The target is a CopY family transcriptional regulator from Streptomyces.

Target sequence: MRQLGELEAEIMHRLWAWGRPATARDVLTDINKQRPLAYSTVKTVADILHHKGMLERHKEGRAWVYEPTCTRQQYTAALMQQALGSNPDPAGTLVSFVERMTPDEADALRSALRAVKRRSEA

Starting binder, a nanobody numbered sequentially along its chain: ELQLVESGGGLVQAGGSLTVSCAASGFTSDDDVEGWSRQAPGKERELVAYIYEDGIYDYEDTVKGRFTISRDNAKNTLYLQMNSLKPEDTAMYYCARVRLTKNGKAYWGQGTQVTVSG

The two are predicted to dock like this:
């Protein structure tokens, strides 16, 4: 999975936050509160995101309506897995990652590992 | 400022082939995606094909197997080879370069007309 560029992220973050299907016009209107951007720009990038599998779309009337194919968490997890899977020493990479954690983060990781282990033993 | 100039459009018979090109001048970025869109009369502009700077590309389903996007980095030129053309491919073809970095936007050319007679 390719990491999102900044403009792609501006679209995805809004759609993830809204939690409902939206048009390119809806996204454009919100971006324009902060800076000018053309409708054709948002529409083109939304269509690229659709073709790369980040968005699904359907027609409502004459307009395409978009929604994410995955959650923000699922996207982030896929990037993490890709980075780990391309590493020749994944165990060493994980050790380094854990060594950089705050105590709260380490506790969250331990809790997540226990939850995953319980699911695999059920 | 980035400028895009399309060329190569024209009239072609159904089943024929045509290549359109887009010469770019000005600043470019490693985070750009380039592409071709088309607009038929009375319709919204629609994505046809795109290519990232790292070479990842894809096509709209209706043109897969018939169209090929490519670029010549030395000439800073984007191409769309269109084979097995159909009358429904008739449209104004626009190239775009989309800057995906912070404060990014799309840059468009003025378009080149492709007309497929049947």
């Amino acid at each position: 999975m390719r990491q999102l560029g900044e403009l792609e992220a501006e679209i995805m973050h809004r759609l993830w936050a809204w939690g409902r299907p939206a048009t390119a016009r809806d996204v454009l209107t919100d971006i324009n509160k902060q800076r000018p951007l053309a409708y054709s720009t948002v529409k083109t990038v939304a269509d690229i995101l659709h073709h790369k599998g980040m968005l699904e779309r359907h027609k409502e009337g004459r307009a395409w309506v978009y929604e994410p194919t995955c959650t923000r968490q699922q996207y982030t997890a896929a990037l993490m897995q890709q980075a780990l899977g391309s590493n020749p020493d994944p165990a060493g990479t994980l050790v380094s990652f854990v060594e950089r954690m705050t105590p709260d983060e380490a506790d969250a990781l331990r809790s997540a590992l226990r939850a995953v282990k319980r699911r695999s033993e059920a | 400022e980035l400028q895009l100039v399309e060329s190569g459009g024209g009239l072609v018979q159904a089943g024929g082939s045509l290549t359109v090109s887009c010469a770019a001048s000005g600043f470019t970025s490693d985070d750009d995606v380039e592409g071709w869109s088309r607009q038929a009369p009375g319709k919204e502009r629609e994505l046809v094909a795109y290519i990232y700077e790292d070479g990842i590309y894809d096509y709209e389903d209706t043109v897969k197997g018939r169209f090929t996007i490519s670029r010549d980095n030395a000439k800073n030129t984007l191409y769309l080879q269109m084979n097995s053309l159909k009358p429904e491919d008739t449209a104004m073809y626009y190239c775009a370069r989309v800057r995906l970095t912070k404060n990014g936007k799309a840059y468009w050319g003025q378009g080149t007309q492709v007309t497929v007679s049947g």

Every structure and binding outcome here is computed rather than measured, so read each as a prediction.

Step 1. Binder Lys102 lies against target Glu6, while binder Ala106 touches target Thr41 and hydrogen-bonds to it through the backbone. What does p.Lys102Asn/p.Ala106Asn do to affinity?

Result: Predicted affinity decreases, and the starting design remains the running best. The variant cannot be placed reliably on the target, and either edit could be responsible.

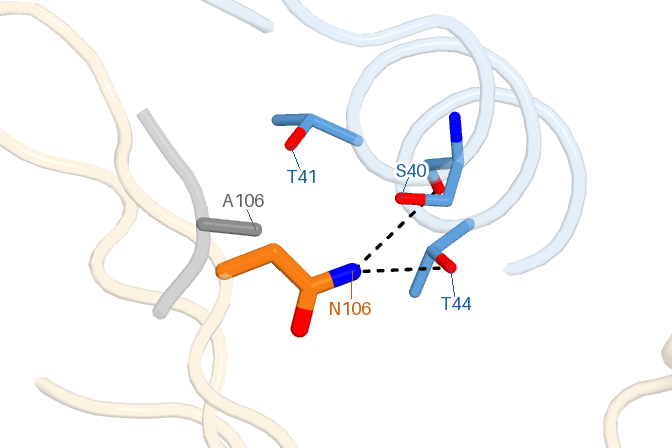
The p.Ala106Asn edit near target Ser40, Thr41 and Thr44, with the old side chain gray, the new one orange and target residues blue. Only one of the repeated predictions is pictured each time, with dashes for its possible hydrogen bonds; the discussion ignores those that don't recur across predictions.

Step 2. In the binder's CDR2, Tyr59 only grazes target His51. Is p.Tyr59Thr an improvement or a regression?

Result: Neither; it is predicted to perform on par and is not kept. Thr59 makes no lasting contact, suggesting that the ring contributes little. Elsewhere, binder Lys102 gains backbone hydrogen bonds to target Glu6 and Arg35, while binder Gly104 loses its own to Arg35.

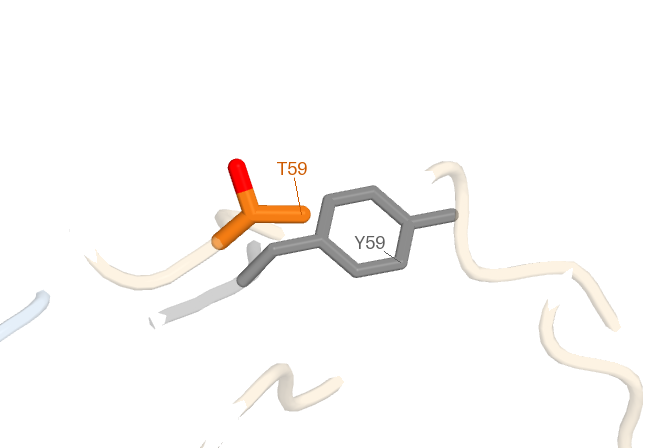
The p.Tyr59Thr edit, with no target residue near enough to draw.

Step 3. The backbone of binder Gly104, in CDR3, hydrogen-bonds to target Arg35. Does p.Gly104Gln make a stronger or weaker binder?

Result: Weaker, by prediction, with no dependable binding geometry. Glycine may allow a bend or a close approach that a residue with a side chain cannot manage.

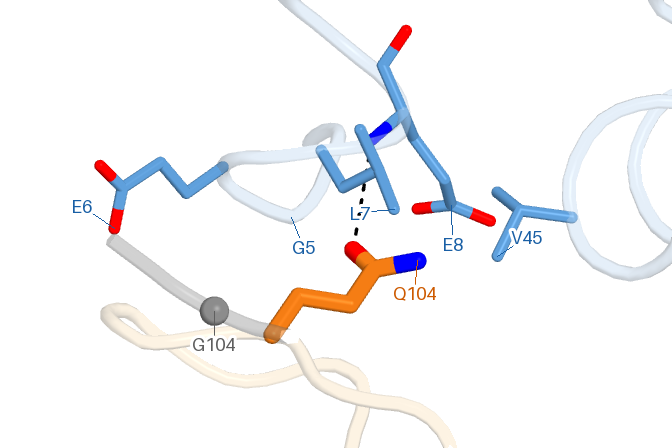
The p.Gly104Gln edit near target Glu6, Leu7, Glu8 and Val45.

Step 4. Binder Asp58 brushes target His51, and binder Gly104 has its backbone bond to target Arg35. Does p.Asp58Gln/p.Gly104Trp tighten or loosen the complex?

Result: It loosens the modelled complex and leaves its arrangement uncertain. This fits a need for glycine at 104, although Gln58 may contribute.

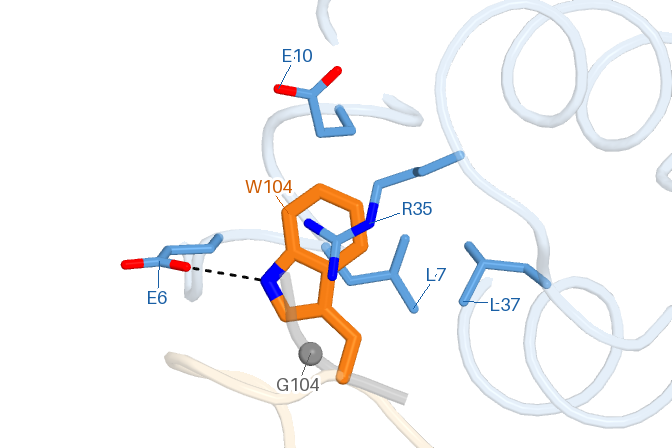
The p.Gly104Trp edit near target Glu6, Leu7, Arg35 and Leu37.

Step 5. Binder Tyr52 rests against target Arg2 and Ile48 and hydrogen-bonds to Glu8 and Lys52, while binder Asp54 forms a salt bridge with that arginine. If built, would p.Tyr52Asn/p.Asp54Tyr beat the running best?

Result: Probably not; they are predicted to be even, and the edits are dropped. Asn52 has no stable partner, Tyr54 lies against target Arg2, and binder Leu47 and Tyr50 leave target Ile48. New backbone hydrogen bonds from the binder's framework to target Lys43 and Arg62 may compensate.

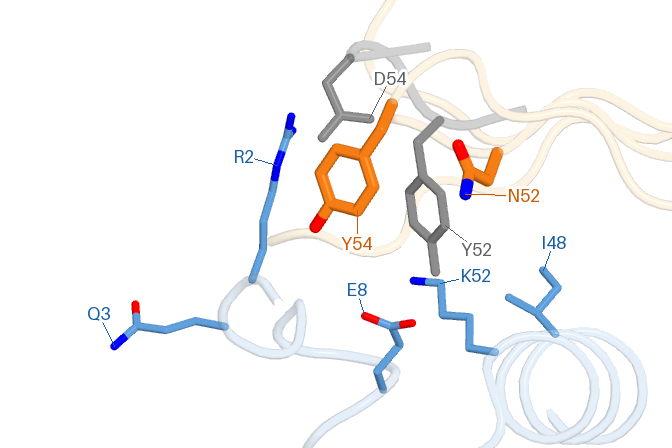
The p.Tyr52Asn/p.Asp54Tyr edits near target Arg2, Glu8, Ile48 and Lys52.

Step 6. Binder Gly104 and Ala106 make backbone hydrogen bonds to target Arg35 and Thr41, respectively. Does p.Gly104Gln/p.Ala106Thr improve complementarity?

Result: No, predicted binding worsens greatly, and no trustworthy complex emerges. The loss exceeds that from Gln104 alone, suggesting that branched threonine fits poorly where alanine meets the target helix.

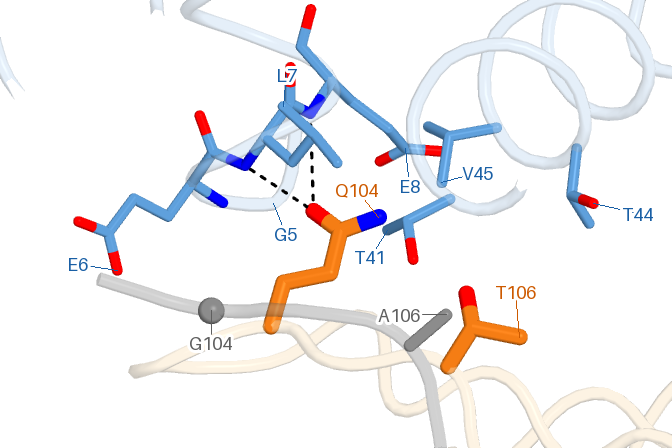
The p.Gly104Gln/p.Ala106Thr edits near target Glu6, Leu7, Thr41 and Thr44.

Step 7. Binder Val33, in CDR1, sits against target Ile48, and binder Lys105 skims target Leu7, Leu37 and Thr41. How does p.Val33Trp/p.Lys105Leu affect affinity?

Result: Computed affinity decreases. Tryptophan may be too bulky beside Ile48, but the variant has no reliable placement and the edits cannot be separated.

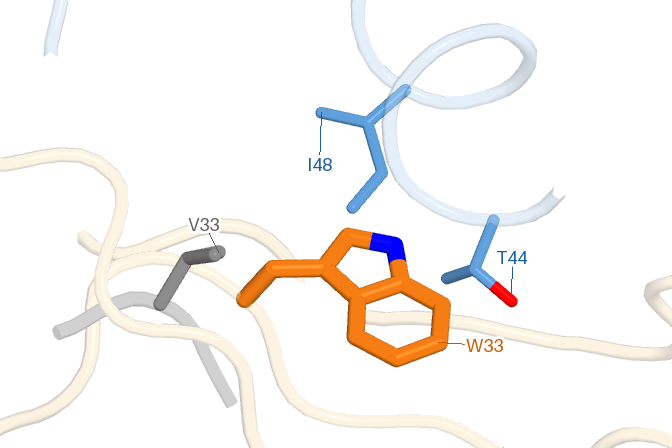
The p.Val33Trp edit near target Thr44 and Ile48.

Step 8. Binder Lys105 lightly touches target Leu7, Leu37 and Thr41, and binder Ala106 bonds to that threonine. Is p.Lys105Ala/p.Ala106Arg an improvement or a regression?

Result: A large predicted regression, with no clear binding mode. A long, charged arginine plausibly crowds the space that alanine occupies, though this pair cannot prove it.

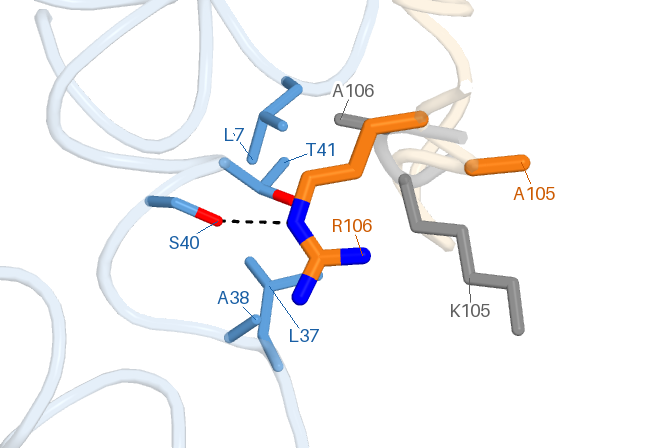
The p.Lys105Ala/p.Ala106Arg edits near target Leu7, Leu37, Ser40 and Thr41.

Step 9. Binder Val33 contacts target Ile48, while binder Arg99 just reaches target Leu7. Is the p.Val33Ile/p.Arg99Gly variant a stronger or weaker binder?

Result: Weaker in the model, which cannot settle on a complex. Isoleucine might overfill a snug contact, or glycine might leave CDR3 too flexible.

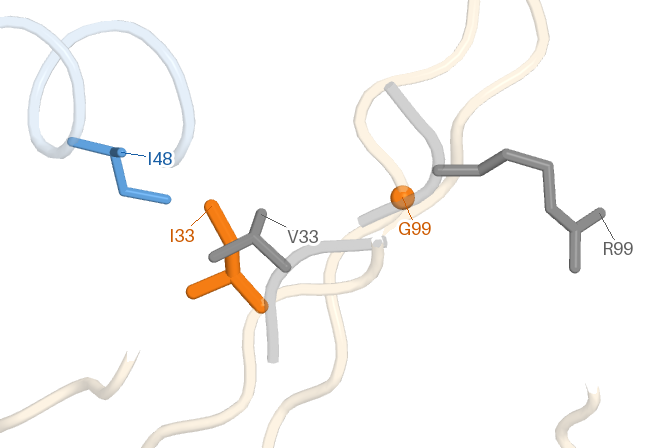
The p.Val33Ile/p.Arg99Gly edits with target Ile48.

Step 10. Binder Lys105 makes only glancing contact with target Leu7, Leu37 and Thr41. Does p.Lys105Gly tighten or loosen the complex?

Result: It tightens the modelled complex and becomes the running best. Gly105 itself hardly meets the target, but binder Val98 and Leu100 now reach target Ile48 and Val45, and binder Lys102 gains a backbone bond to target Glu6. Some contacts go, including the bond from binder Gly104 to target Arg35. Removing a long, charged side chain probably lets CDR3 settle onto this largely nonpolar patch.

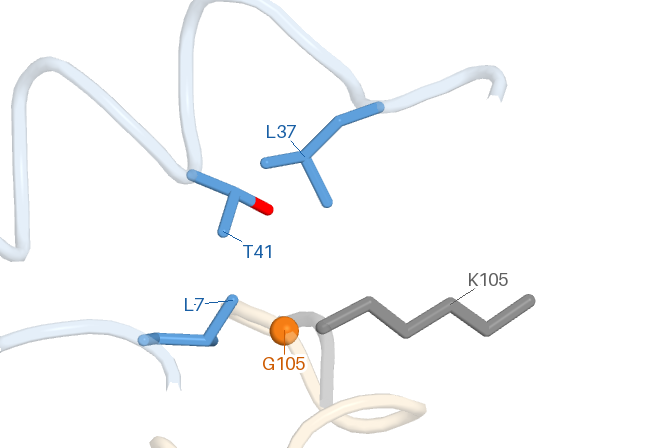
The p.Lys105Gly edit near target Leu7, Leu37 and Thr41.

Step 11. Binder Asp58 grazes target His51, and binder Lys102 leans on target Glu6, with backbone bonds to Glu6 and Arg35. If built, would p.Asp58Gly/p.Lys102Arg beat the running best?

Result: Most likely, yes, by prediction, and both edits carry forward. Gly58 has no steady partner. Arg102 keeps the backbone bonds, hydrogen-bonds to target Gln34 and lies against Arg35 despite their like charges, as flat guanidinium groups can. Binder Tyr50 and Tyr52 also pack more extensively, so the gain could come from either loop.

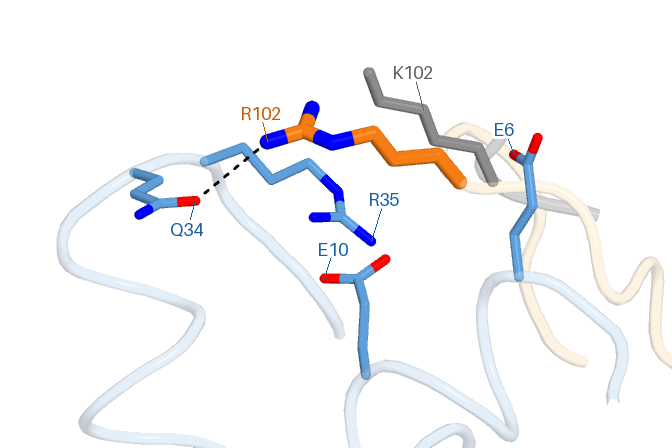
The p.Lys102Arg edit near target Glu6, Glu10, Gln34 and Arg35.

Step 12. Binder Thr28 has no lasting target contact, while binder Ile56 rests on target Arg2. Does p.Thr28Ser/p.Ile56Thr improve complementarity?

Result: No, predicted binding is about unchanged, and the running best stands. Neither new residue engages the target, so the isoleucine's contact looks dispensable.

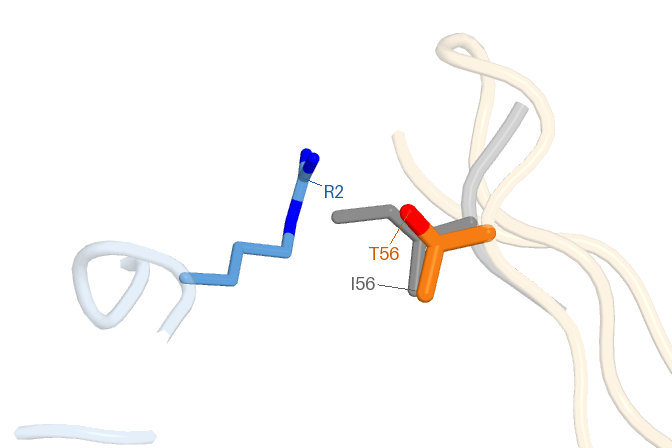
The p.Ile56Thr edit near target Arg2.

Step 13. Binder Tyr57 has no steady target partner, and binder Ala106 touches and bonds to target Thr41. What does p.Tyr57Thr/p.Ala106Gly do to affinity?

Result: Nothing discernible in the prediction, so neither edit is kept. Gly106 loses the packing but retains the backbone bond, and binder Arg102 gains a salt bridge to target Glu6. Smallness at 106 may matter more than the methyl group.

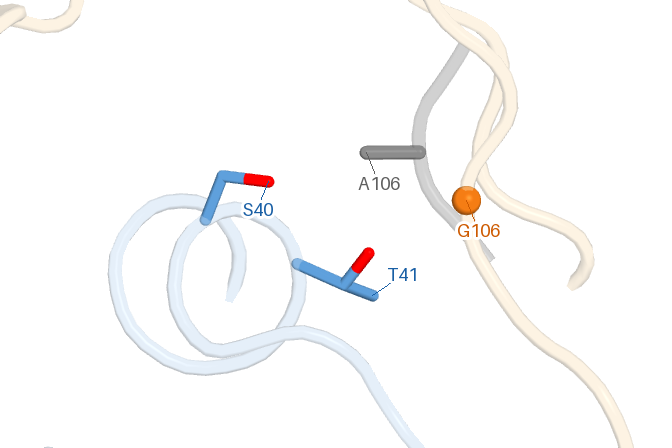
The p.Ala106Gly edit near target Ser40 and Thr41.

Step 14. Binder Thr101 skims target Glu6 and Leu7, and binder Asn103 brushes target Arg35. Is p.Thr101Ser/p.Asn103Asp an improvement or a regression?

Result: Neither; it is computed to be on par and is set aside. Ser101 keeps the same faint contacts, and Asp103 makes no lasting one, so both side chains seem peripheral.

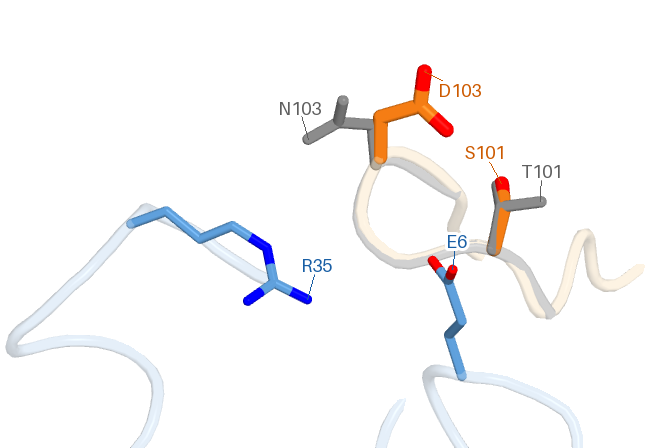
The p.Thr101Ser/p.Asn103Asp edits near target Glu6 and Arg35.

Step 15. Binder Asn103 just reaches the positively charged target Arg35. Does p.Asn103Asp alone make a stronger or weaker binder?

Result: Neither; predicted binding is about level, and Asn103 stays. No salt bridge forms, a reminder that nearby opposite charges need not pair.

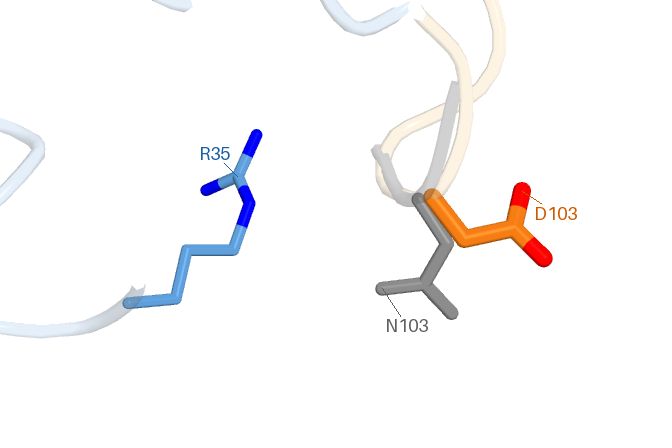
The p.Asn103Asp edit near target Arg35.

Step 16. Binder Glu34, in CDR1, makes no persistent target contact, and binder Ile56 touches target Arg2. Does p.Glu34Asp/p.Ile56Thr tighten or loosen the complex?

Result: It tightens the modelled complex, and both edits join the running best. Thr56 was neutral alongside Ser28, which points to the shorter acid at 34. Neither new residue holds the target, however, so the contacts do not explain the gain.

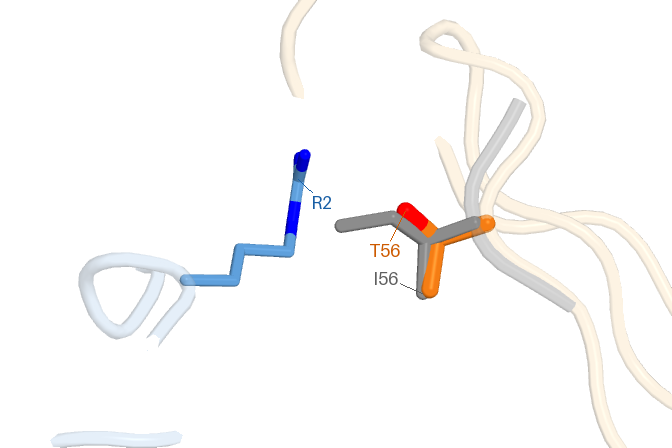
The p.Ile56Thr edit beside target Arg2.

Step 17. Binder Glu53 has no stable target contact, and binder Gly105 grazes target Leu7 and Thr41. If built, would p.Glu53Ser/p.Gly105Pro beat the running best?

Result: Probably not; it is expected to fall short. Ser53 remains unengaged, Pro105 brushes only Thr41, and binder Trp108 loses its hydrogen bond to target Ser40. Proline's rigid ring may distort CDR3, though Ser53 could share the blame.

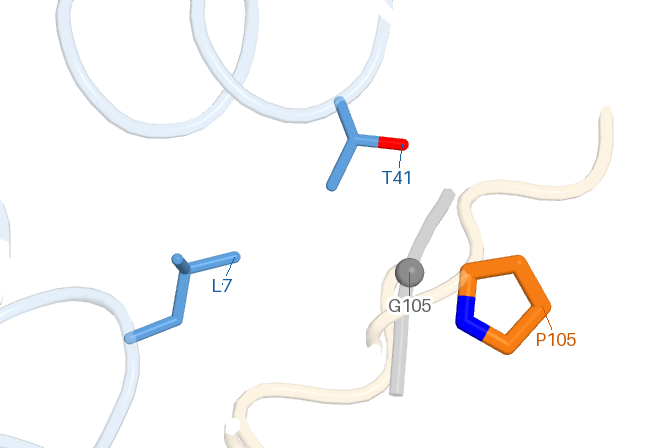
The p.Gly105Pro edit near target Leu7 and Thr41.

Step 18. Binder Asp30 lightly touches target Arg2, as binder Gly105 does target Leu7 and Thr41. Does p.Asp30Ser/p.Gly105Ala improve complementarity?

Result: No, computed binding is about the same, and the edits are dropped. Both residues stay in faint contact. Binder Trp108 gains target Thr44 while binder Leu100 loses target Val45, so a methyl group at 105 appears tolerable.

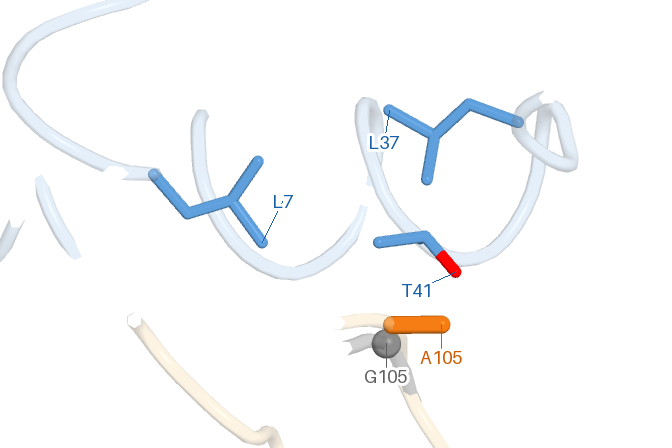
The p.Gly105Ala edit near target Leu7, Leu37 and Thr41.

Step 19. Binder Tyr52 nestles among target Arg2, Glu8, Ile48 and Lys52, hydrogen-bonding to Glu8 and Lys52, and binder Asp54 pairs with target Arg2. How does p.Tyr52Asn/p.Asp54Glu affect affinity?

Result: Predicted affinity decreases. Glu54 preserves the salt bridge, but Asn52 loses the tyrosine's contacts. That loss is the likely cause, since here no aromatic residue at 54 can help offset it as it may have in step 5.

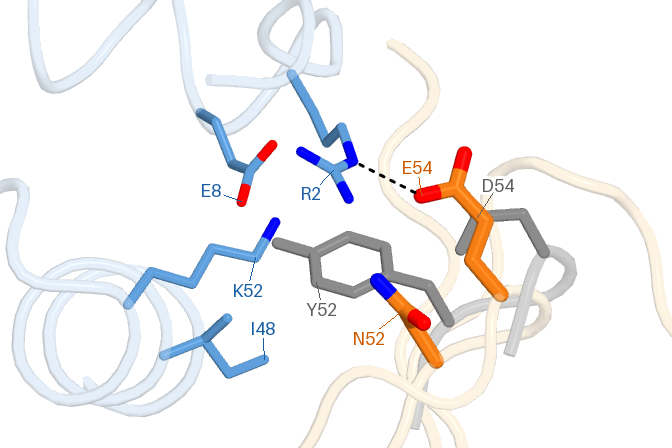
The p.Tyr52Asn/p.Asp54Glu edits near target Arg2, Glu8, Ile48 and Lys52.

The best design overall comes from step 16. It carries p.Glu34Asp/p.Ile56Thr/p.Asp58Gly/p.Lys102Arg/p.Lys105Gly and is predicted to bind far better than the start, with a confidently modelled interface.

Final sequence: ELQLVESGGGLVQAGGSLTVSCAASGFTSDDDVDGWSRQAPGKERELVAYIYEDGTYGYEDTVKGRFTISRDNAKNTLYLQMNSLKPEDTAMYYCARVRLTRNGGAYWGQGTQVTVSG

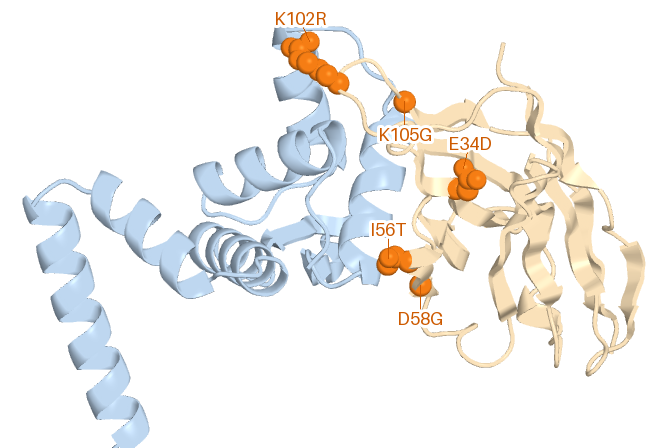
The final complex, with the target pale blue, the binder pale orange and side chains that differ from the start as orange spheres.

Against this target, the predictions favor hydrophobic and aromatic binder residues (Val33, Leu47, Tyr50 and Tyr52) over the target helix bearing Ile48 and His51. Tyrosine at 52 also supplies hydrogen bonds to target Glu8 and Lys52, and an acid at 54 pairs with target Arg2. In CDR3 they favor backbone hydrogen bonds from Leu100, Arg102 and Ala106 to target Glu6, Leu7, Arg35 and Thr41, with binder Trp108 bonding to target Ser40 nearby.

That close approach appears to need small binder residues: glycine at 104, and glycine or alanine at 105 and 106. Asp34, Gly58 and Arg102 accompany predicted gains, though none is tested alone. The predictions argue against bulk at 104 and, on the weaker evidence of paired edits, against larger residues at 33 or 106, proline at 105, and removing Tyr52 without compensation.